The target was a bacteriophage protein from Sodalis, or possibly one domain of it. Its binding site was a largely helical, hydrophobic surface, bordered by acidic residues and a loop.

The target sequence: MEFELKGKQYRTSALGVFDQLKVSRKLLPVIADMLGELKNGETSLLDALPKIAQTIAALKDEDCDAILFPCLAVARRKQGNHWTPVFDPSSDTLMFDDLELMDVLHIVANVVGESLGNFFHDLPGSVTAAPSPL

We started from this 78-residue minibinder, which met the site with three helices: DDDDSESEEERRRRRKARLRILEEFRKHRAKFLLILILLIISNMAHGFQGPPPPPPNSPAFILYRIAYKLFNIFIKAA

Structure prediction before any mutation:
Amino acid sequence: MEFELKGKQYRTSALGVFDQLKVSRKLLPVIADMLGELKNGETSLLDALPKIAQTIAALKDEDCDAILFPCLAVARRKQGNHWTPVFDPSSDTLMFDDLELMDVLHIVANVVGESLGNFFHDLPGSVTAAPSPL
Amino acid sequence: DDDDSESEEERRRRRKARLRILEEFRKHRAKFLLILILLIISNMAHGFQGPPPPPPNSPAFILYRIAYKLFNIFIKAA
Repeated sequence: MEFELKGKQYRTSALGVFDQLKVSRKLLPVIADMLGELKNGETSLLDALPKIAQTIAALKDEDCDAILFPCLAVARRKQGNHWTPVFDPSSDTLMFDDLELMDVLHIVANVVGESLGNFFHDLPGSVTAAPSPL
Repeated sequence: DDDDSESEEERRRRRKARLRILEEFRKHRAKFLLILILLIISNMAHGFQGPPPPPPNSPAFILYRIAYKLFNIFIKAA
């Protein structure tokens, strides 16, 4: 998957099978709940957000690293004719100092969406379904 | 040449900034995971078509707007 953030070009690949399993065990239930609510409209999603946030708050610090780091590890930024890794897994550090937190979240969101999109491809209903009538 | 060079102190400051970003994520993990999941669903709804933001009249934009609003609130509260 290739995309741009703030004038920089990024390339991501799907997570490996073991990382997909780890990430999906933590995120798929919450994503499915949000998708279900979104199909019923924005008001339904907003009403459910406090309960969903409580579920997310039960996740541990190690769960956050288990989501964040594998996703960053499959991301690269274009530098001239080369693709340079965004993340160094040996030191658990970002390789670029101009990345802000929201940029990191966008990169991770693209990796997860690409990796877990196959799970939702097998399910009926699309995330692009029209919103509920007013 | 000298104008293109960074000081050793500036390089140390940049390393600390990179580490601070990951530490902020861990410090507020539930808040940023919520934002992350909203962005995931927004990207899935948008079909990864071009850079953010999604089109304003799309379901993906609703999720994108909520994610950025929450992010700004959490940053100011921290």

Nothing here was measured: the structures were predicted, and each effect on binding was a computational judgment of the modelled interface. Each variant was built on the best design so far, which we call the template.

We began with F to Y at position 71. Carrying it, the binder was predicted to bind like the template. Both rings, on the third helix, rested against the target's L101 and M102, so the added hydroxyl apparently offered little. We kept F71.

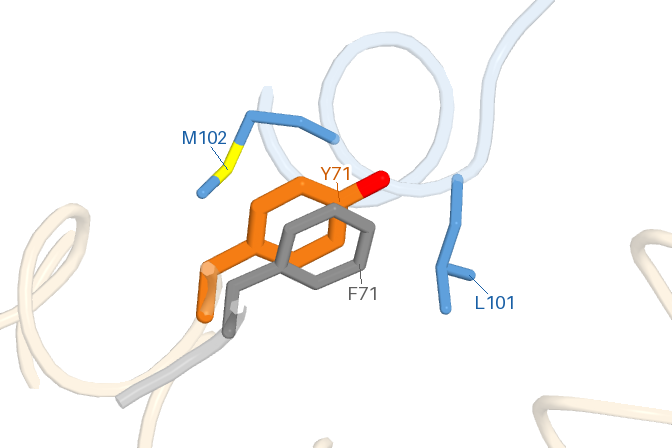
F to Y at position 71 beside target L101 and M102, with the old side chain gray, the new one orange and target residues blue. In every panel, a dashed line is a polar contact in that particular model; a bond that most other predictions lack is treated as absent in the text.

With A to K at position 30, the predicted affinity rose. Alanine, early in the second helix, had touched the target's I56 and A57. Lysine kept both and added hydrogen bonds to the backbone of target A57 and L59. Its long stem could plausibly cover hydrophobic surface while its amine reached carbonyl oxygens. This became the template.

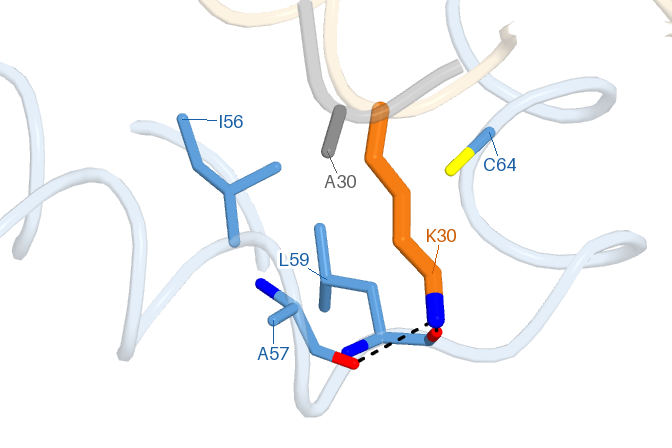
A to K at position 30, with target I56, A57, L59 and C64.

Next, K to L at position 30 and R to E at position 65 rendered the binder far less sticky in the model. Leucine touched the target's A53 and I56 but could not make lysine's hydrogen bonds. Glutamate lost arginine's salt bridge to target E42 and may have been repelled by it. The pose shifted, and we could not apportion the damage.

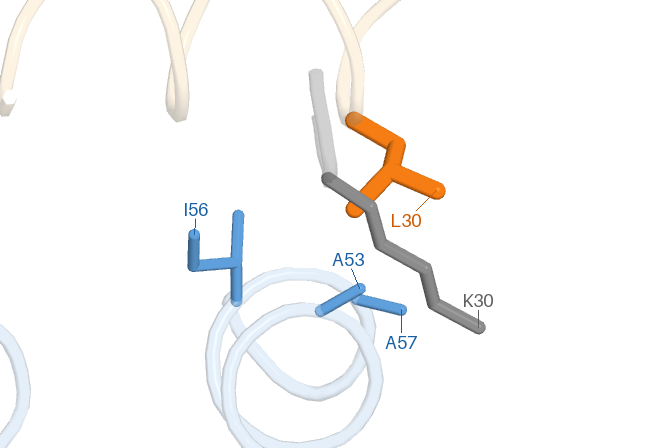
K to L at position 30, with the old binder laid onto the new pose, near target A53, I56 and A57.

Carrying L to D at position 38 and F to W at position 48, the binder was predicted to bind far worse. Leucine had grazed the target's M34 and L49, and the loop phenylalanine had lain against target M1 and G113. Neither replacement held a steady contact, and the pose moved. Charge beside hydrophobic surface, the larger ring, or both could have been responsible.

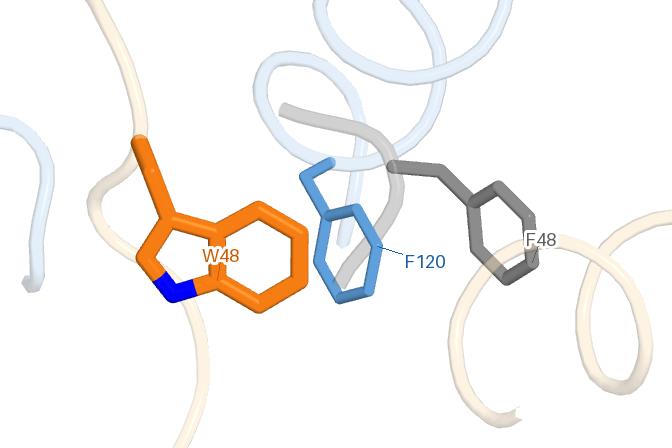
F to W at position 48, with the old binder laid onto the new pose, near target F120.

With L to D at position 63, the computed affinity fell steeply. Leucine had nestled against the target's L38 and L45; with aspartate, the binder could not be placed reliably at all. Burying a carboxylate between leucines probably cost too much.

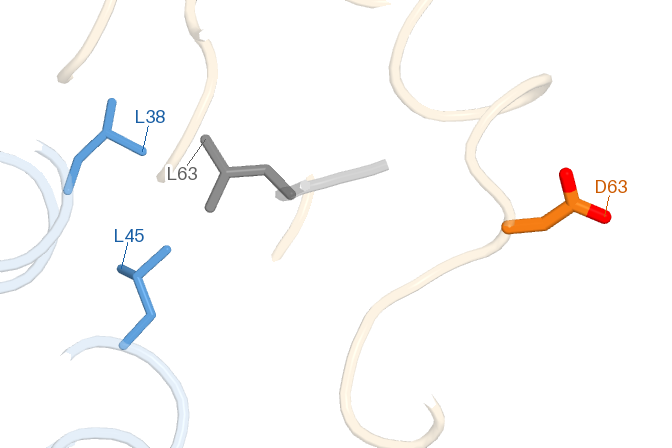
L to D at position 63, with the variant laid onto the earlier pose, beside target L38 and L45.

Together, I to P at position 21 and N to H at position 43 made the binder stickier in the prediction. Proline kept isoleucine's contacts with target L94, E100 and L101, while histidine, like asparagine, only brushed target H106, A109 and N110. Nearby, the binder's A17 and L19 picked up target D97 and T93, so proline may have adjusted the first helix. Neither edit could be credited alone, and both entered the template.

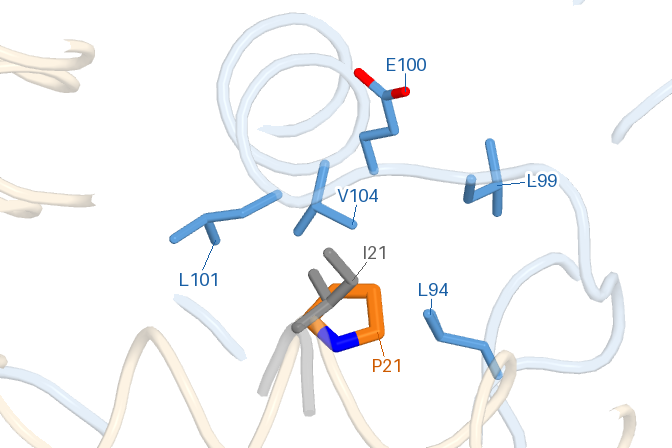
I to P at position 21, with target L94, L99, E100, L101 and V104.

Carrying I to W at position 37, the binder was expected to bind worse. Both side chains, on the second helix, touched the target's L27, I52 and I56, so the contacts did not explain the drop. The indole may simply have been too bulky.

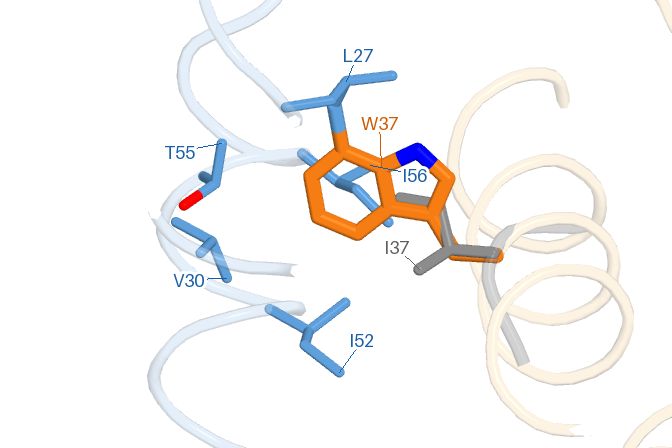
I to W at position 37, with target L27, V30, I52, T55 and I56.

With M to L at position 44, the predicted affinity stayed about where it was. Leucine retained the target's L35, G113 and L116 but no longer reached its I31 or F120. A shorter hydrophobic side chain seemed sufficient at this end of the second helix. We kept methionine.

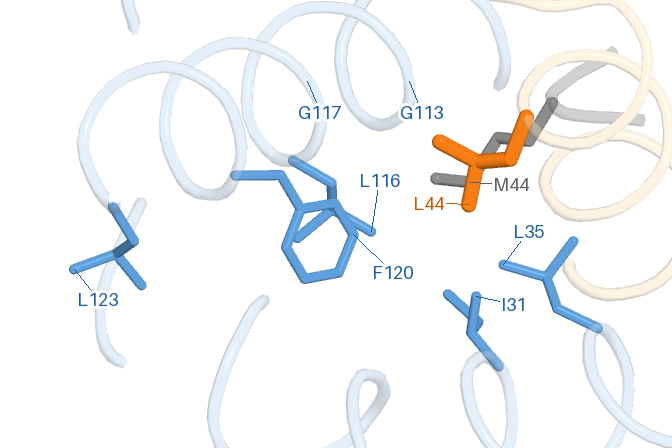
M to L at position 44, with target I31, L35, G113, L116 and F120.

Changing L to F at position 34 left the modelled binder about as sticky as before. The ring added the target's L49 and A53 to leucine's partners, I52 and I56. Some contacts slipped elsewhere, including the binder's L63 with target L38, perhaps cancelling the gain. Leucine stayed.

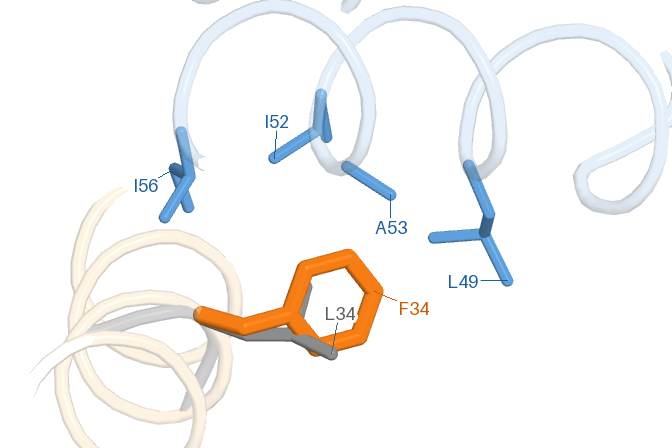
L to F at position 34, with target L49, I52, A53 and I56.

Carrying F to V at position 32, the binder was predicted to bind better. Valine touched the target's L101 and L105, just as the ring had. Elsewhere, the binder's L39 regained target M102, and its R65 paired again with target E42. Removing bulk may have let the helices settle more comfortably. This became the template.

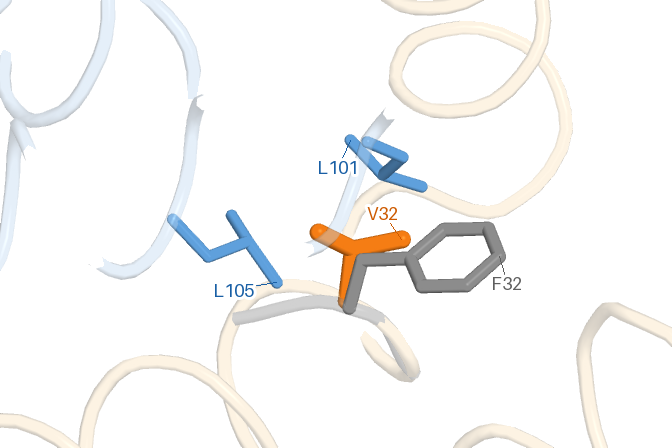
F to V at position 32, with target L101 and L105.

With I to V at position 37 and F to N at position 71, the computed affinity was essentially unchanged. Valine traded the target's L27 and I56 for I52, and asparagine kept target M102 but lost L101. The binder's I75 now touched that leucine, possibly compensating. Neither edit was carried forward.

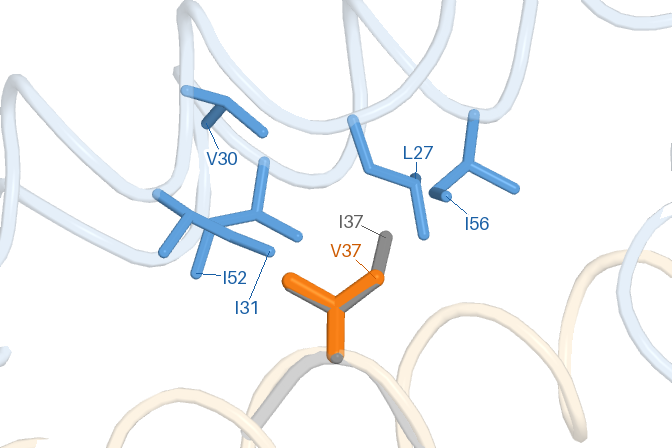
I to V at position 37, with target L27, V30, I31, I52 and I56.

Going from F to L at position 25 made the binder no more or less sticky in the model. The ring, on the first helix, had covered the target's C64, D65, L68 and F69. Leucine held the latter pair and reached target L101, suggesting that this patch did not require an aromatic residue. The template stood.

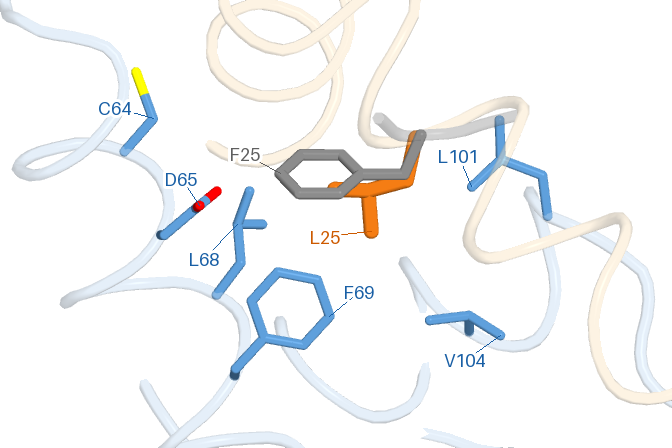
F to L at position 25, with target C64, D65, L68, F69 and L101.

Carrying E to I at position 24 and G to R at position 47, the binder was predicted to bind worse. Isoleucine leaned on the target's L101, which glutamate had only skimmed. Arginine hydrogen-bonded to the backbone of target G113, where glycine had made no steady contact. Yet the binder's F48 lost G113, and its I41 lost target L35. Replacing a flexible loop glycine might have disturbed its neighbours, though the edit was not isolated.

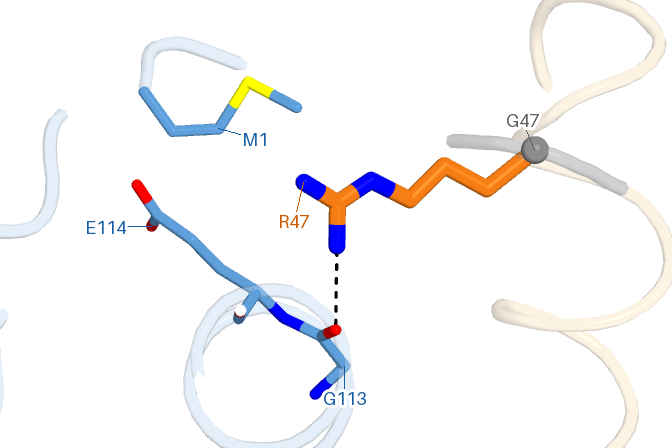
G to R at position 47, with target M1, G113 and E114.

With I to W at position 66, the predicted affinity held about level. Isoleucine had touched the target's L46, while tryptophan also spread over its E42, L45 and L49 and hydrogen-bonded to E42. There seemed to be room here, but the wider footprint brought no clear benefit, and we kept isoleucine.

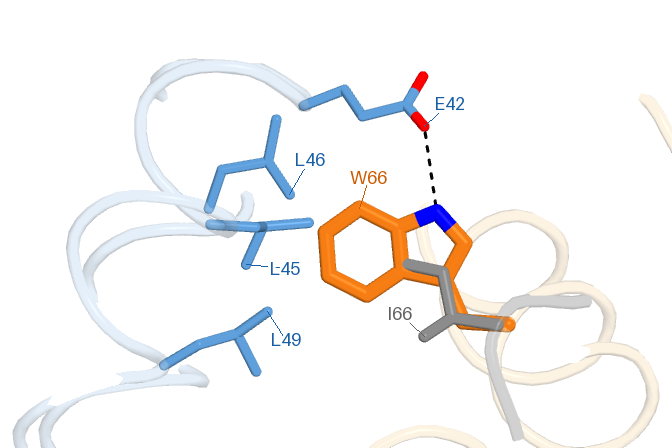
I to W at position 66, with target E42, L45, L46 and L49.

Combining G to R at position 47 with F to N at position 71 made the modelled binder less sticky. Arginine, like glycine, found no steady partner, and asparagine again kept target M102 without L101. Once more, the binder's F48 and I41 lost target G113 and L35. Those recurring losses, and the earlier tolerance of N71, pointed toward position 47 without proving it.

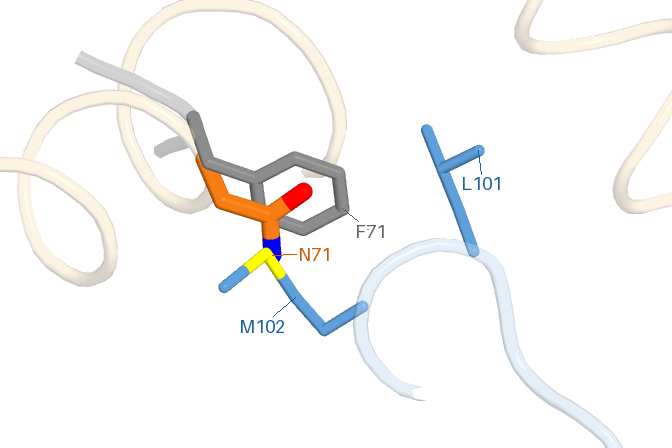
F to N at position 71, with target L101 and M102.

Carrying I to L at position 40, the binder was predicted to bind far worse. Isoleucine had sat against the target's A109 and V112. Leucine kept V112 but swapped A109 for I31 and L116, while the binder's H43 lost target A109 and its hydrogen bond to H106. The two side chains are isomers, so the position of the branch probably mattered in this central spot.

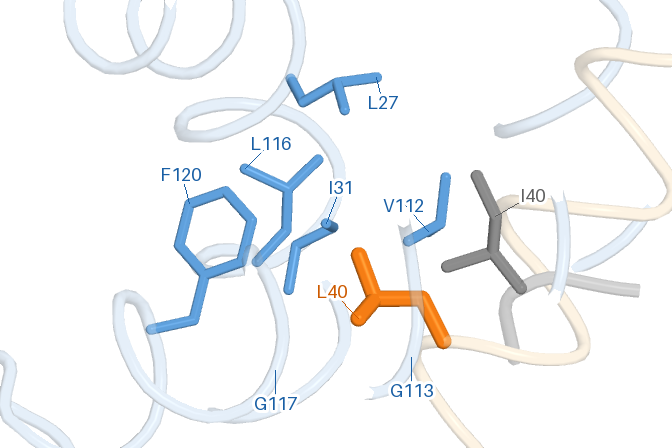
I to L at position 40, with target L27, I31, V112, G113 and L116.

With F to Y at position 25, the expected affinity barely moved. Tyrosine still covered the target's L68 and F69, and it hydrogen-bonded to target C64 and D65, which phenylalanine had merely touched. Next door, the binder's R26 lost its salt bridge to target D92, perhaps offsetting the new bonds. Phenylalanine remained.

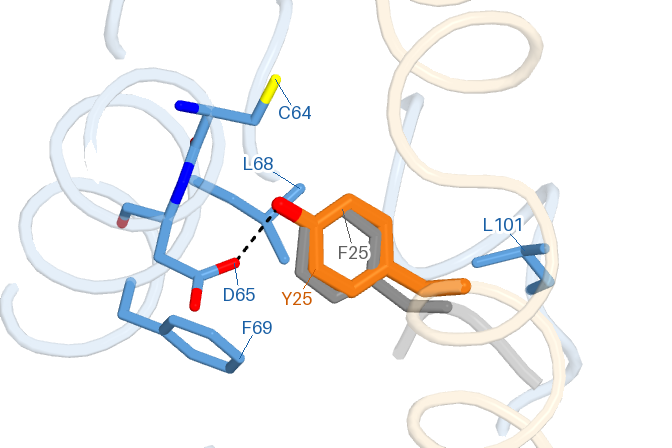
F to Y at position 25, with target C64, D65, L68, F69 and L101.

Pairing I to V at position 41 with Y to R at position 64 left the binder about as sticky in the prediction. Valine preserved isoleucine's contacts with target I31, M34 and L35 and added L38. Arginine gave up tyrosine's contact with target H106, which therefore seemed dispensable in this combination. We kept neither edit.

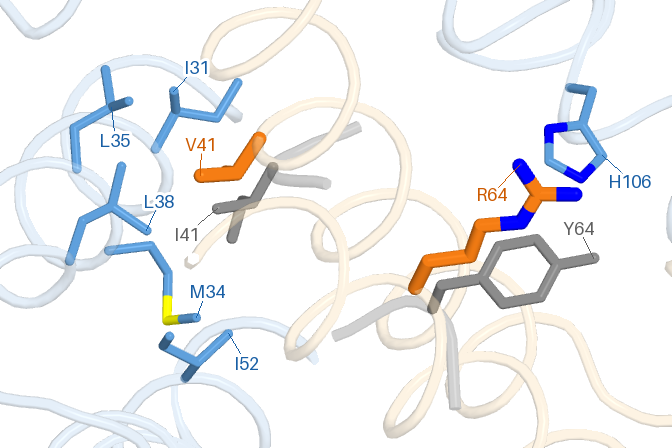
I to V at position 41 and Y to R at position 64, with target I31, M34, L35, L38, I52 and H106.

The best design overall carried I to P at position 21, A to K at position 30, F to V at position 32 and N to H at position 43. It was predicted to bind far better than the starting design, with a confidently modelled interface.

Its sequence was: DDDDSESEEERRRRRKARLRPLEEFRKHRKKVLLILILLIISHMAHGFQGPPPPPPNSPAFILYRIAYKLFNIFIKAA

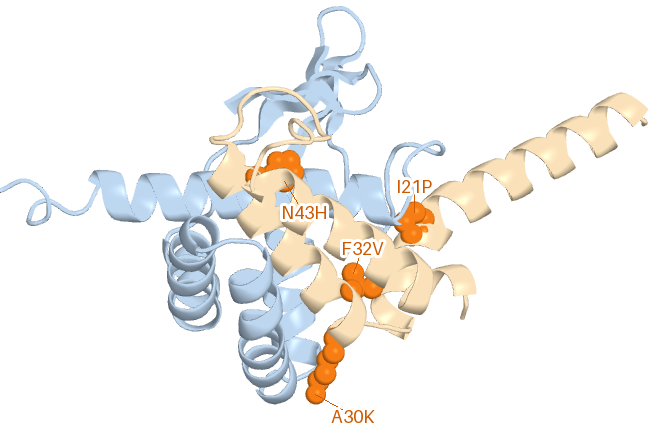
The final complex, with the target pale blue, the binder pale orange and the side chains that differ from the start as orange spheres.

So what did this target want? The predictions favored a hydrophobic second helix with closely fitted side chains: isoleucine at binder position 40 against target A109 and V112, compact valine at 32 against target L101 and L105, and isoleucine or valine at 37 and 41. The third helix needed a hydrophobic residue at 63, facing target L38 and L45. On the first helix, F, L and Y all served at 25, over target L68 and F69.

Around that core, the predictions favored lysine at binder position 30, bonded to the target's backbone, and the pairing of P21 with H43. The binder's R26, R29 and R65 met the target's acidic rim, though none was tested alone. Binder positions 34, 44, 66 and 71 accepted substitutions without clear gain.

The predictions argued against aspartate at binder position 63, leucine at 40 and tryptophan at 37. On the evidence of paired edits only, they also counselled against arginine in place of G47, and against acids at 38 and 65. Throughout, a side chain's shape and its effect on its neighbours seemed to matter more than how much of the target it touched.